The starting design was a nanobody that sat against its target, an SHSP domain-containing protein from Flammeovirga, mainly through its CDR3 loop.

Target sequence: MSDVVNVLDTVNPLDAQVPMNVKEYAEGFTVEIVIPGVKKEDVEIAIDQNKLVVTYKHTEVEQEGVTYLKREFVGKDFKRSFTLPNNINVEGINASYDDGILSVVLPKNTPAEKKTIEIS

Starting nanobody: QVQLQESGGGLVQAGGSLRLSCAVSGSNSIYLREGWYRQAPGKQREFVASIYYDGNTEYRDSVKGRFTISRDNAKNTVYLQMNSLKPEDTAVYYCNALALELGDDIILEYYWGQGTQVTVSS

Folding the sequences together gives this model.
């Protein structure tokens, strides 16, 4: 009997276009996004409130005297957005790019502190 | 959108058992971790048990051996079997999930049920 396995991934649950991992620690999360063959300076990561947006703008470099005889991949723009939970310390978000993997660290806020509400 | 609905709470004598259920609904989602928290009057919400996507479980020390978390994937339901109940287990029990909602945007978020009361009388 065949196993029911959704291994061919035009419908990868974590990413329809770009493979990624989500890792959780006590202190936060790390999202790893596979983006091979880009320069780190061409990747933009922006945050607006609790929405993280990763953008890569592809810049074509004109190549004189070059004919592609076979071209199975091309640089292209991409944009991927993530809505994050409200316990993320957005000021502590940082990212690095190494070996074709963009790693975005999402630190959690310090556990909620007791607040004393003043009555005026 | 992911929704969680608890059931199975009630009044039970000390030493008795209850089974809580959490029906999980939502399309196109991955449930990374599901679990139970509880809150007694005047106390902060505290962790009780969790079950991970790979089936691993974790328990608060004070309930180990008495409580069992499990998941029925066909019914998309998480259970908490509570045995040898004690009065100090009296609390509102909340189902919780950490989920990825898949779509044009990816949403990583915590979801909570509304809670079910468990009261253990001596």
């Amino acid at each position: 009997m065949s196993d029911v396995v959704n291994v061919l991934d035009t419908v990868n649950p974590l990413d329809a276009q770009v493979p990624m991992n989500v890792k959780e620690y006590a202190e936060g999360f790390t999202v790893e996004i596979v983006i091979p063959g880009v320069k780190k300076e061409d990747v933009e990561i922006a945050i607006d409130q609790n929405k993280l947006v990763v953008t890569y703008k592809h810049t074509e470099v004109e190549q004189e005297g070059v004919t592609y005889l076979k071209r199975e991949f091309v640089g292209k723009d991409f944009k991927r957005s993530f809505t994050l939970p409200n316990n993320i310390n957005v000021e502590g978000i940082n990212a690095s790019y190494d070996d074709g993997i963009l790693s975005v660290v999402l630190p959690k806020n310090t556990p909620a502190e007791k607040k004393t509400i003043e009555i005026s | 959108q992911v929704q969680l609905q608890e059931s199975g709470g009630g009044l039970v004598q000390a030493g008795g058992s209850l089974r809580l259920s959490c029906a999980v609904s939502g399309s196109n989602s991955i449930y990374l971790r599901e679990g139970w928290y509880r809150q007694a009057p005047g106390k902060q919400r505290e962790f009780v048990a969790s079950i991970y996507y790979d089936g691993n479980t974790e328990y608060r020390d004070s309930v180990k051996g008495r409580f069992t978390i499990s998941r029925d994937n066909a019914k998309n339901t998480v259970y908490l079997q509570m045995n040898s109940l004690k009065p100090e287990d009296t609390a509102v029990y909340y189902c919780n999930a950490l989920a990825l909602e898949l779509g044009d945007d990816i949403i990583l978020e915590y979801y909570w049920g509304q809670g079910t009361q468990v009261t253990v009388s001596s």

Numbering runs sequentially along each chain, without an antibody scheme. Binder Ile106 and Leu108 made backbone hydrogen bonds along the target strand carrying Ser81 and Thr83, while binder Leu98 and Leu108 rested on target Phe29. Binder Arg33 and Asp105 formed salt bridges with target Glu24 and Lys51, respectively. All structures and outcomes here were computed, and none was measured in a lab.

The first variant changed aspartate 105 to leucine and leucine 108 to serine. Asp105 had bonded to target Lys51 and Ser81, and Leu108 had covered target Phe29 and Pro85. The binder was predicted to be far looser than the running best, at this point the starting design. It could not be placed reliably, perhaps because a charge pair and a hydrophobic contact went at once.

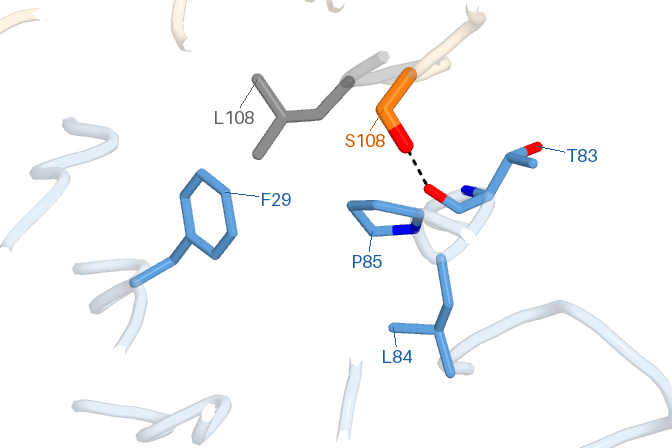
Leucine 108 to serine near target Phe29, Thr83 and Pro85, with the old side chain gray, the new one orange and target residues blue. Only one of the repeated predictions is pictured each time, with dashes for its possible hydrogen bonds; only those that persist from model to model count as bonds in the text.

Next came leucine 108 to alanine with tyrosine 110 to threonine. Both old residues touched target Pro85, and Tyr110 also hydrogen-bonded to target Asn87. Carrying these swaps, the binder was severely impaired in predicted binding. No dependable complex emerged, possibly because the smaller side chains left the proline uncovered.

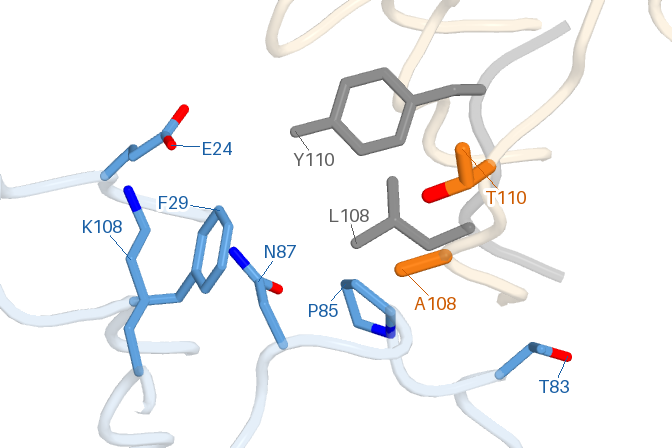
Leucine 108 to alanine and tyrosine 110 to threonine, near target Phe29, Pro85 and Asn87.

Isoleucine 107 to arginine and glutamate 109 to tyrosine replaced residues lying against target Thr83 and Pro85, respectively. The way I read the prediction, this was a large loss for binding. With no trustworthy placement, the contacts could not say which swap mattered.

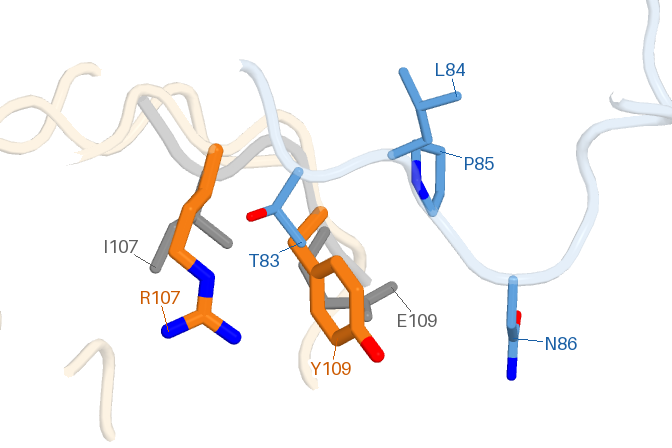
Isoleucine 107 to arginine and glutamate 109 to tyrosine, beside target Thr83 through Asn86.

Arginine 33 to methionine was paired with leucine 102 to isoleucine. Arg33 had held target Glu24, and Leu102 had touched target Pro13. Relative to the running best, computed binding deteriorated sharply, and the binding position became uncertain. Methionine cannot form the salt bridge, though the isoleucine may also have contributed.

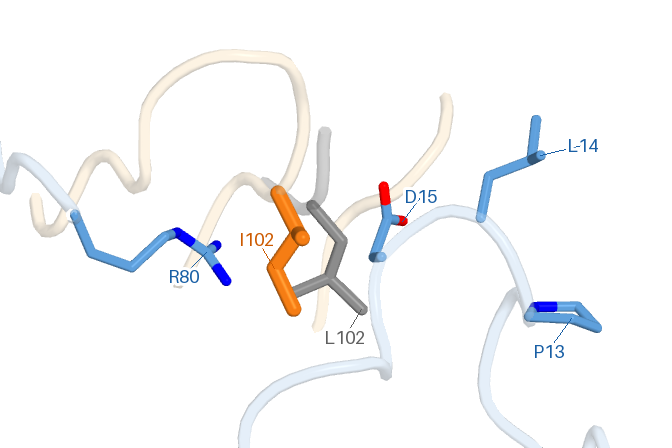
Leucine 102 to isoleucine near target Pro13, Leu14 and Asp15.

Another variant combined leucine 100 to tryptophan with tyrosine 110 to leucine. Leu100 had only grazed target Val22, while Tyr110 engaged target Pro85 and Asn87. According to the model, the pair greatly decreased binding and left no convincing arrangement. Leucine lacks tyrosine's ring and hydroxyl, but either swap could have been responsible.

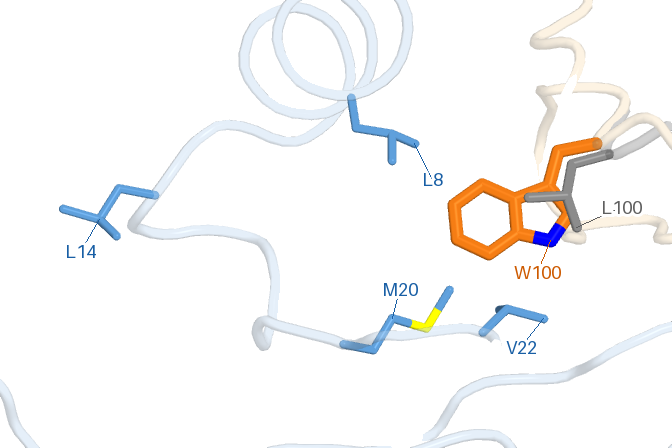
Leucine 100 to tryptophan near target Leu14, Met20 and Val22.

Isoleucine 106 to arginine altered a residue nestled among target Met20, Arg80 and Phe82. The target was expected to find this a looser partner. The binder moved, keeping the backbone bonds and the contact with target Phe82 but losing Met20 and Arg80. A positive charge probably suited this greasy spot poorly, especially beside another arginine.

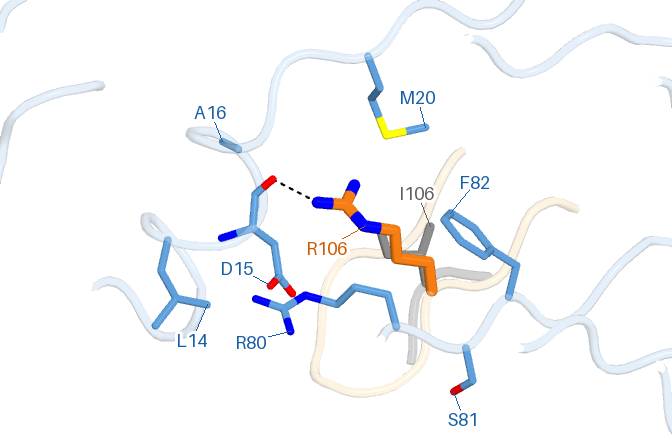
Isoleucine 106 to arginine among target Met20, Arg80 and Phe82.

Arginine 33 to tyrosine tested the partner of target Glu24 on its own. This binder was modelled as looser than the running best. It settled differently, with the tyrosine only brushing the glutamate, which suggested that the charge pair had been useful.

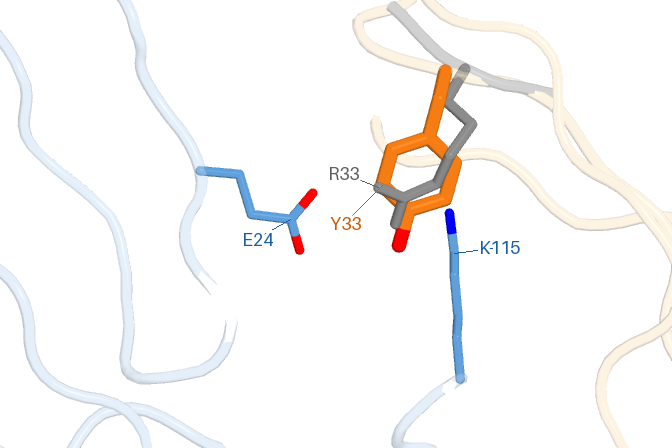
Arginine 33 to tyrosine with target Glu24 and Lys115.

Arginine 33 to lysine came with leucine 108 to glutamine, changing the residues facing target Glu24 and Phe29, respectively. With both swaps, predicted binding was badly impaired, and no reliable complex formed. Since lysine kept the charge, I suspect the polar glutamine on a hydrophobic patch, though lysine's shorter reach could also have mattered.

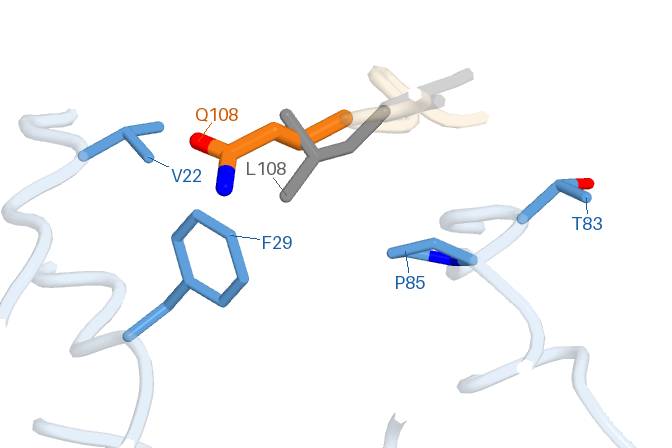
Leucine 108 to glutamine near target Val22, Phe29 and Pro85, with the variant laid onto the earlier design's pose.

Then came glutamate 58 to arginine and glutamate 109 to aspartate. Glu58, in CDR2, had no lasting target contact, and Glu109 leaned on target Pro85. As I read it, this was a predicted gain, and it became the running best. The binder repositioned, but Arg58 made no consistent contact and Asp109 still touched the proline, so these contacts did not explain the gain.

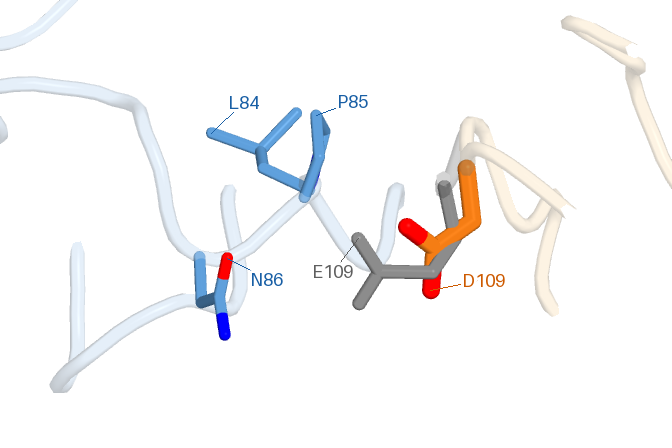
Glutamate 109 to aspartate beside target Leu84, Pro85 and Asn86.

On that background, aspartate 104 to phenylalanine joined aspartate 109 to serine. Asp104 had skimmed target Ser81, and Asp109 rested on target Pro85. Computed binding deteriorated. In a shifted complex, Phe104 hardly reached target Arg80 and Ser109 hardly reached the proline. Binder Asp105 regained its original bridge to target Lys51 but lost hydrogen bonds to target Thr83 and the Phe82 backbone, possibly a poor trade.

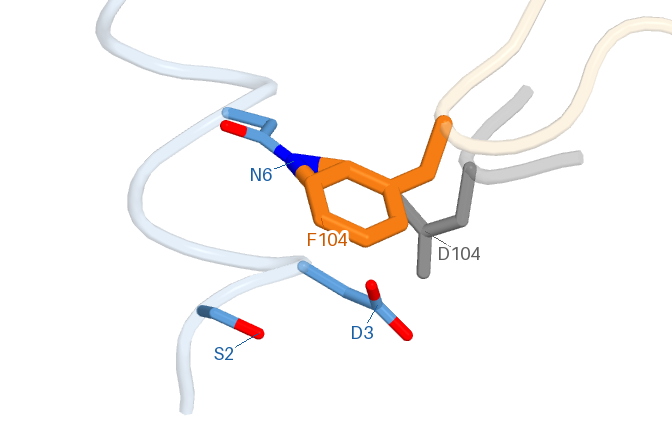
Aspartate 104 to phenylalanine near target Ser2, Asp3 and Asn6, with the old binder laid onto the new pose.

Aspartate 54 to arginine reversed a CDR2 charge that had no regular partner on the target. The model left binding essentially unaffected, and the swap was not kept. The arginine found no partner either, which probably explained the indifference, although binder Ile106 lost touch with target Met20.

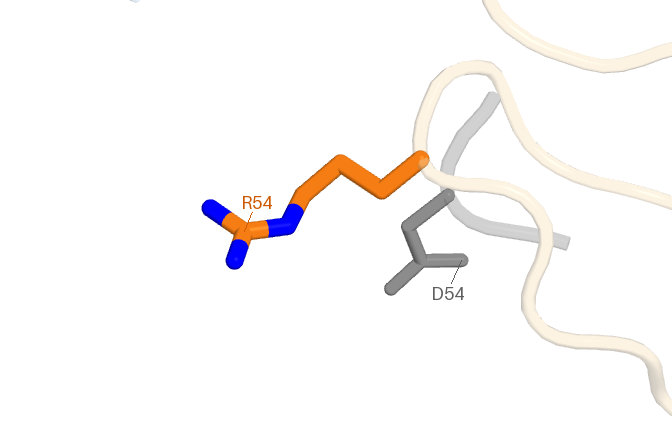
Aspartate 54 to arginine, with no target residue close enough to be drawn.

Tyrosine 53 to tryptophan and leucine 100 to phenylalanine enlarged a residue grazing target Asn6 and one resting on target Val22. The result was a looser predicted partner for the target. Trp53 had no stable contact, and Phe100 stayed on the valine. Binder Asp105 again traded its bonds with target Phe82 and Thr83 for Lys51, hinting at a less favorable seating along the strand.

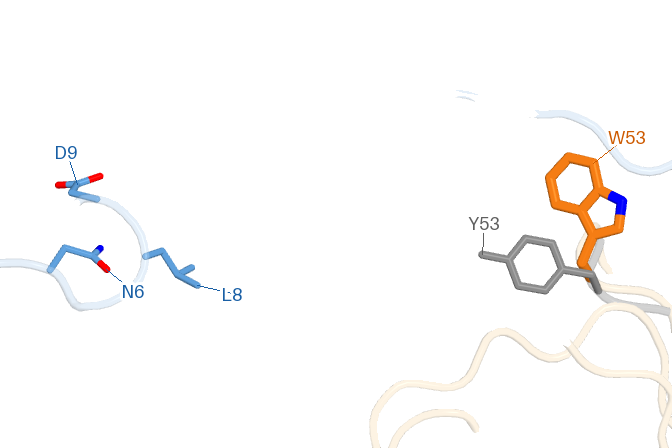
Tyrosine 53 to tryptophan near target Asn6, Leu8 and Asp9.

Leucine 100 to alanine trimmed that same contact with target Val22. The binder was computed to be far looser than the running best and could not be placed with confidence. This lone swap suggested that the position needed more hydrophobic bulk than a methyl group.

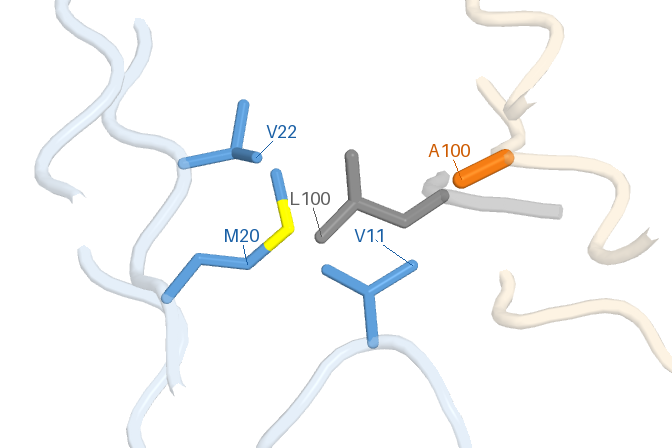
Leucine 100 to alanine near target Val11, Met20 and Val22.

Leucine 108 to phenylalanine changed the side chain lying over target Phe29 and Pro85. Carrying it, the binder improved in predicted binding and became the running best. The ring kept those contacts and reached target Leu106, while the backbone bond to target Thr83 survived. The binder shifted, and its Leu100, Ile106 and Asp109 eased away from target Val22, Met20 and Pro85, respectively. Filling the hydrophobic patch more fully apparently outweighed those losses.

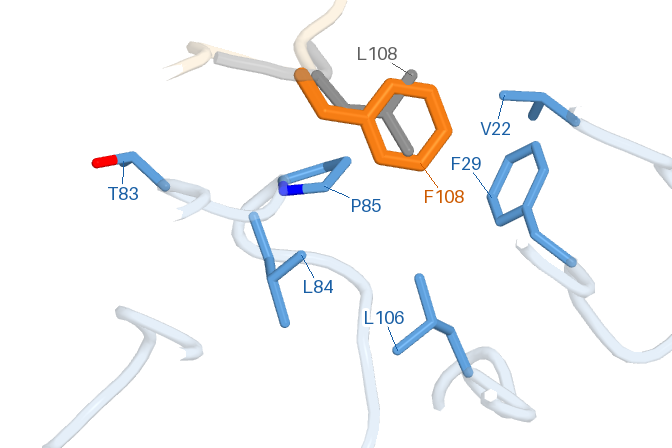
Leucine 108 to phenylalanine among target Phe29, Pro85 and Leu106.

Leucine 100 to tryptophan was then tried alone, where the leucine now only brushed target Met20 and Val22. I read the prediction as a non-event, and the leucine stayed. Trp100 reached target Val22, Val31 and Phe82, and its binder neighbors gained contacts too, so extra bulk seemed tolerated but unrewarded. This cast suspicion on tyrosine 110 to leucine in the earlier pairing, though the background differed.

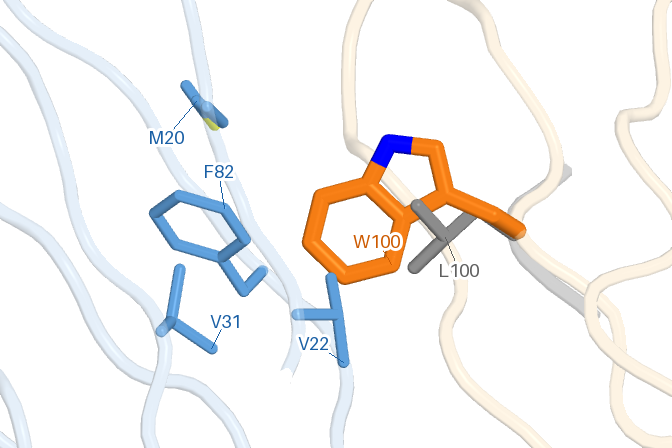
Leucine 100 to tryptophan among target Met20, Val22, Val31 and Phe82.

Tyrosine 53 to arginine came with leucine 102 to valine. Tyr53 by now had no consistent contact, and Leu102 just grazed target Leu14. Computed binding improved, making this the running best. Arg53 formed a salt bridge with target Asp15, and Val102 settled against target Val18. In the binder's CDR1, Ser29 gained a backbone hydrogen bond to target Asn12, and Ile30 met target Leu14 and Val18. Engaging this stretch of the target probably helped, but neither swap was tested alone.

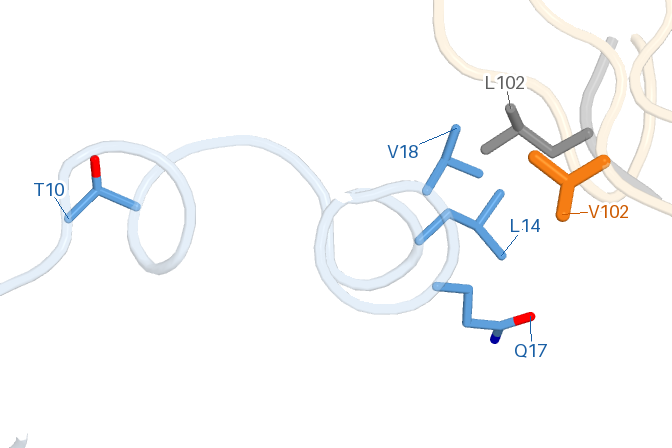
Leucine 102 to valine near target Leu14, Gln17 and Val18.

Tyrosine 110 to alanine removed a side chain that lay against target Phe29 and Pro85 and hydrogen-bonded to Asn87. According to the model, binding decreased steeply. The alanine made no lasting contact, the binder moved, and the new contacts of binder Ser29 and Ile30 disappeared. The tyrosine seemed to steady the whole arrangement.

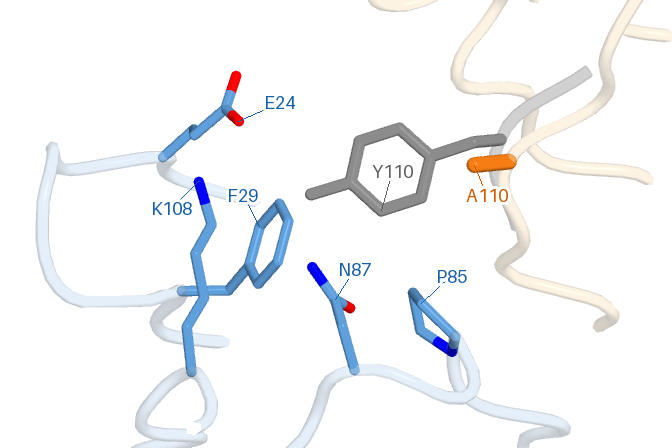
Tyrosine 110 to alanine near target Phe29, Pro85 and Asn87.

Phenylalanine 108 to tryptophan was combined with aspartate 109 to tyrosine. Phe108 had touched target Val22, Phe29, Pro85 and Leu106, while Asp109 skimmed Pro85. The target was predicted to find this a far looser partner. Trp108 additionally reached target Val31, Phe82 and Leu84, but Tyr109 found no steady contact. The binder shifted, losing its hold on target Asn12 and Asp15 and bringing its Arg33 near the like charge of target Lys108. The larger ring may have forced that move, although tyrosine at 109 had also appeared in an earlier pair predicted to bind poorly.

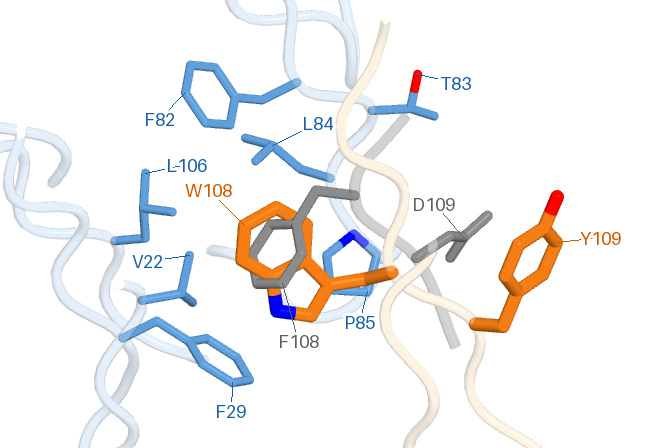
Phenylalanine 108 to tryptophan and aspartate 109 to tyrosine, near target Phe29, Phe82, Pro85 and Leu106.

The best design overall carried tyrosine 53 to arginine, glutamate 58 to arginine, leucine 102 to valine, leucine 108 to phenylalanine and glutamate 109 to aspartate. Its interface was confidently modelled, and its predicted binding was far better than at the start.

Final nanobody: QVQLQESGGGLVQAGGSLRLSCAVSGSNSIYLREGWYRQAPGKQREFVASIYRDGNTRYRDSVKGRFTISRDNAKNTVYLQMNSLKPEDTAVYYCNALALEVGDDIIFDYYWGQGTQVTVSS

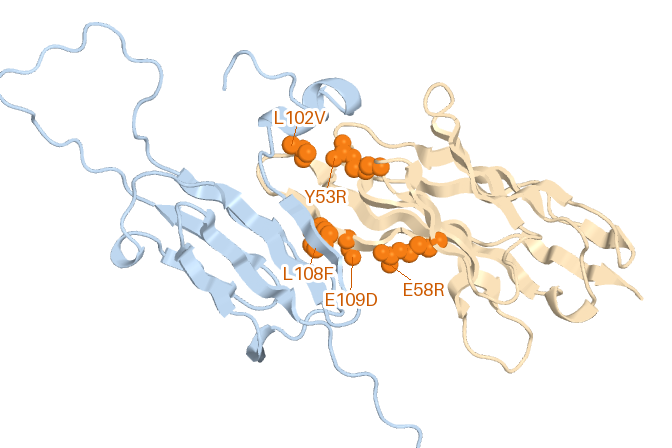
The whole final complex, with the target pale blue, the binder pale orange and side chains that differ from the start as orange spheres.

For this target, the predictions favored a CDR3 that paired its backbone with target Ser81 and Thr83 and covered the neighboring hydrophobic surface. On the binder, that meant isoleucine at 106 against target Phe82, phenylalanine at 108 over target Phe29, Pro85 and Leu106, tyrosine at 110 reaching target Asn87, and at least leucine's bulk at 100. They also favored Arg33 opposite target Glu24, Asp105 hydrogen-bonded along the strand and, as a pair, Arg53 and Val102 facing target Asp15 and Val18.

The predictions argued against shrinking binder positions 100 or 110, putting arginine at 106, or giving up the charge at 33. Small or polar residues at 108, tryptophan there and tyrosine at 109 also looked worth avoiding, though each was tried only alongside another swap. Extra bulk was favored only where the rest of the interface still held together.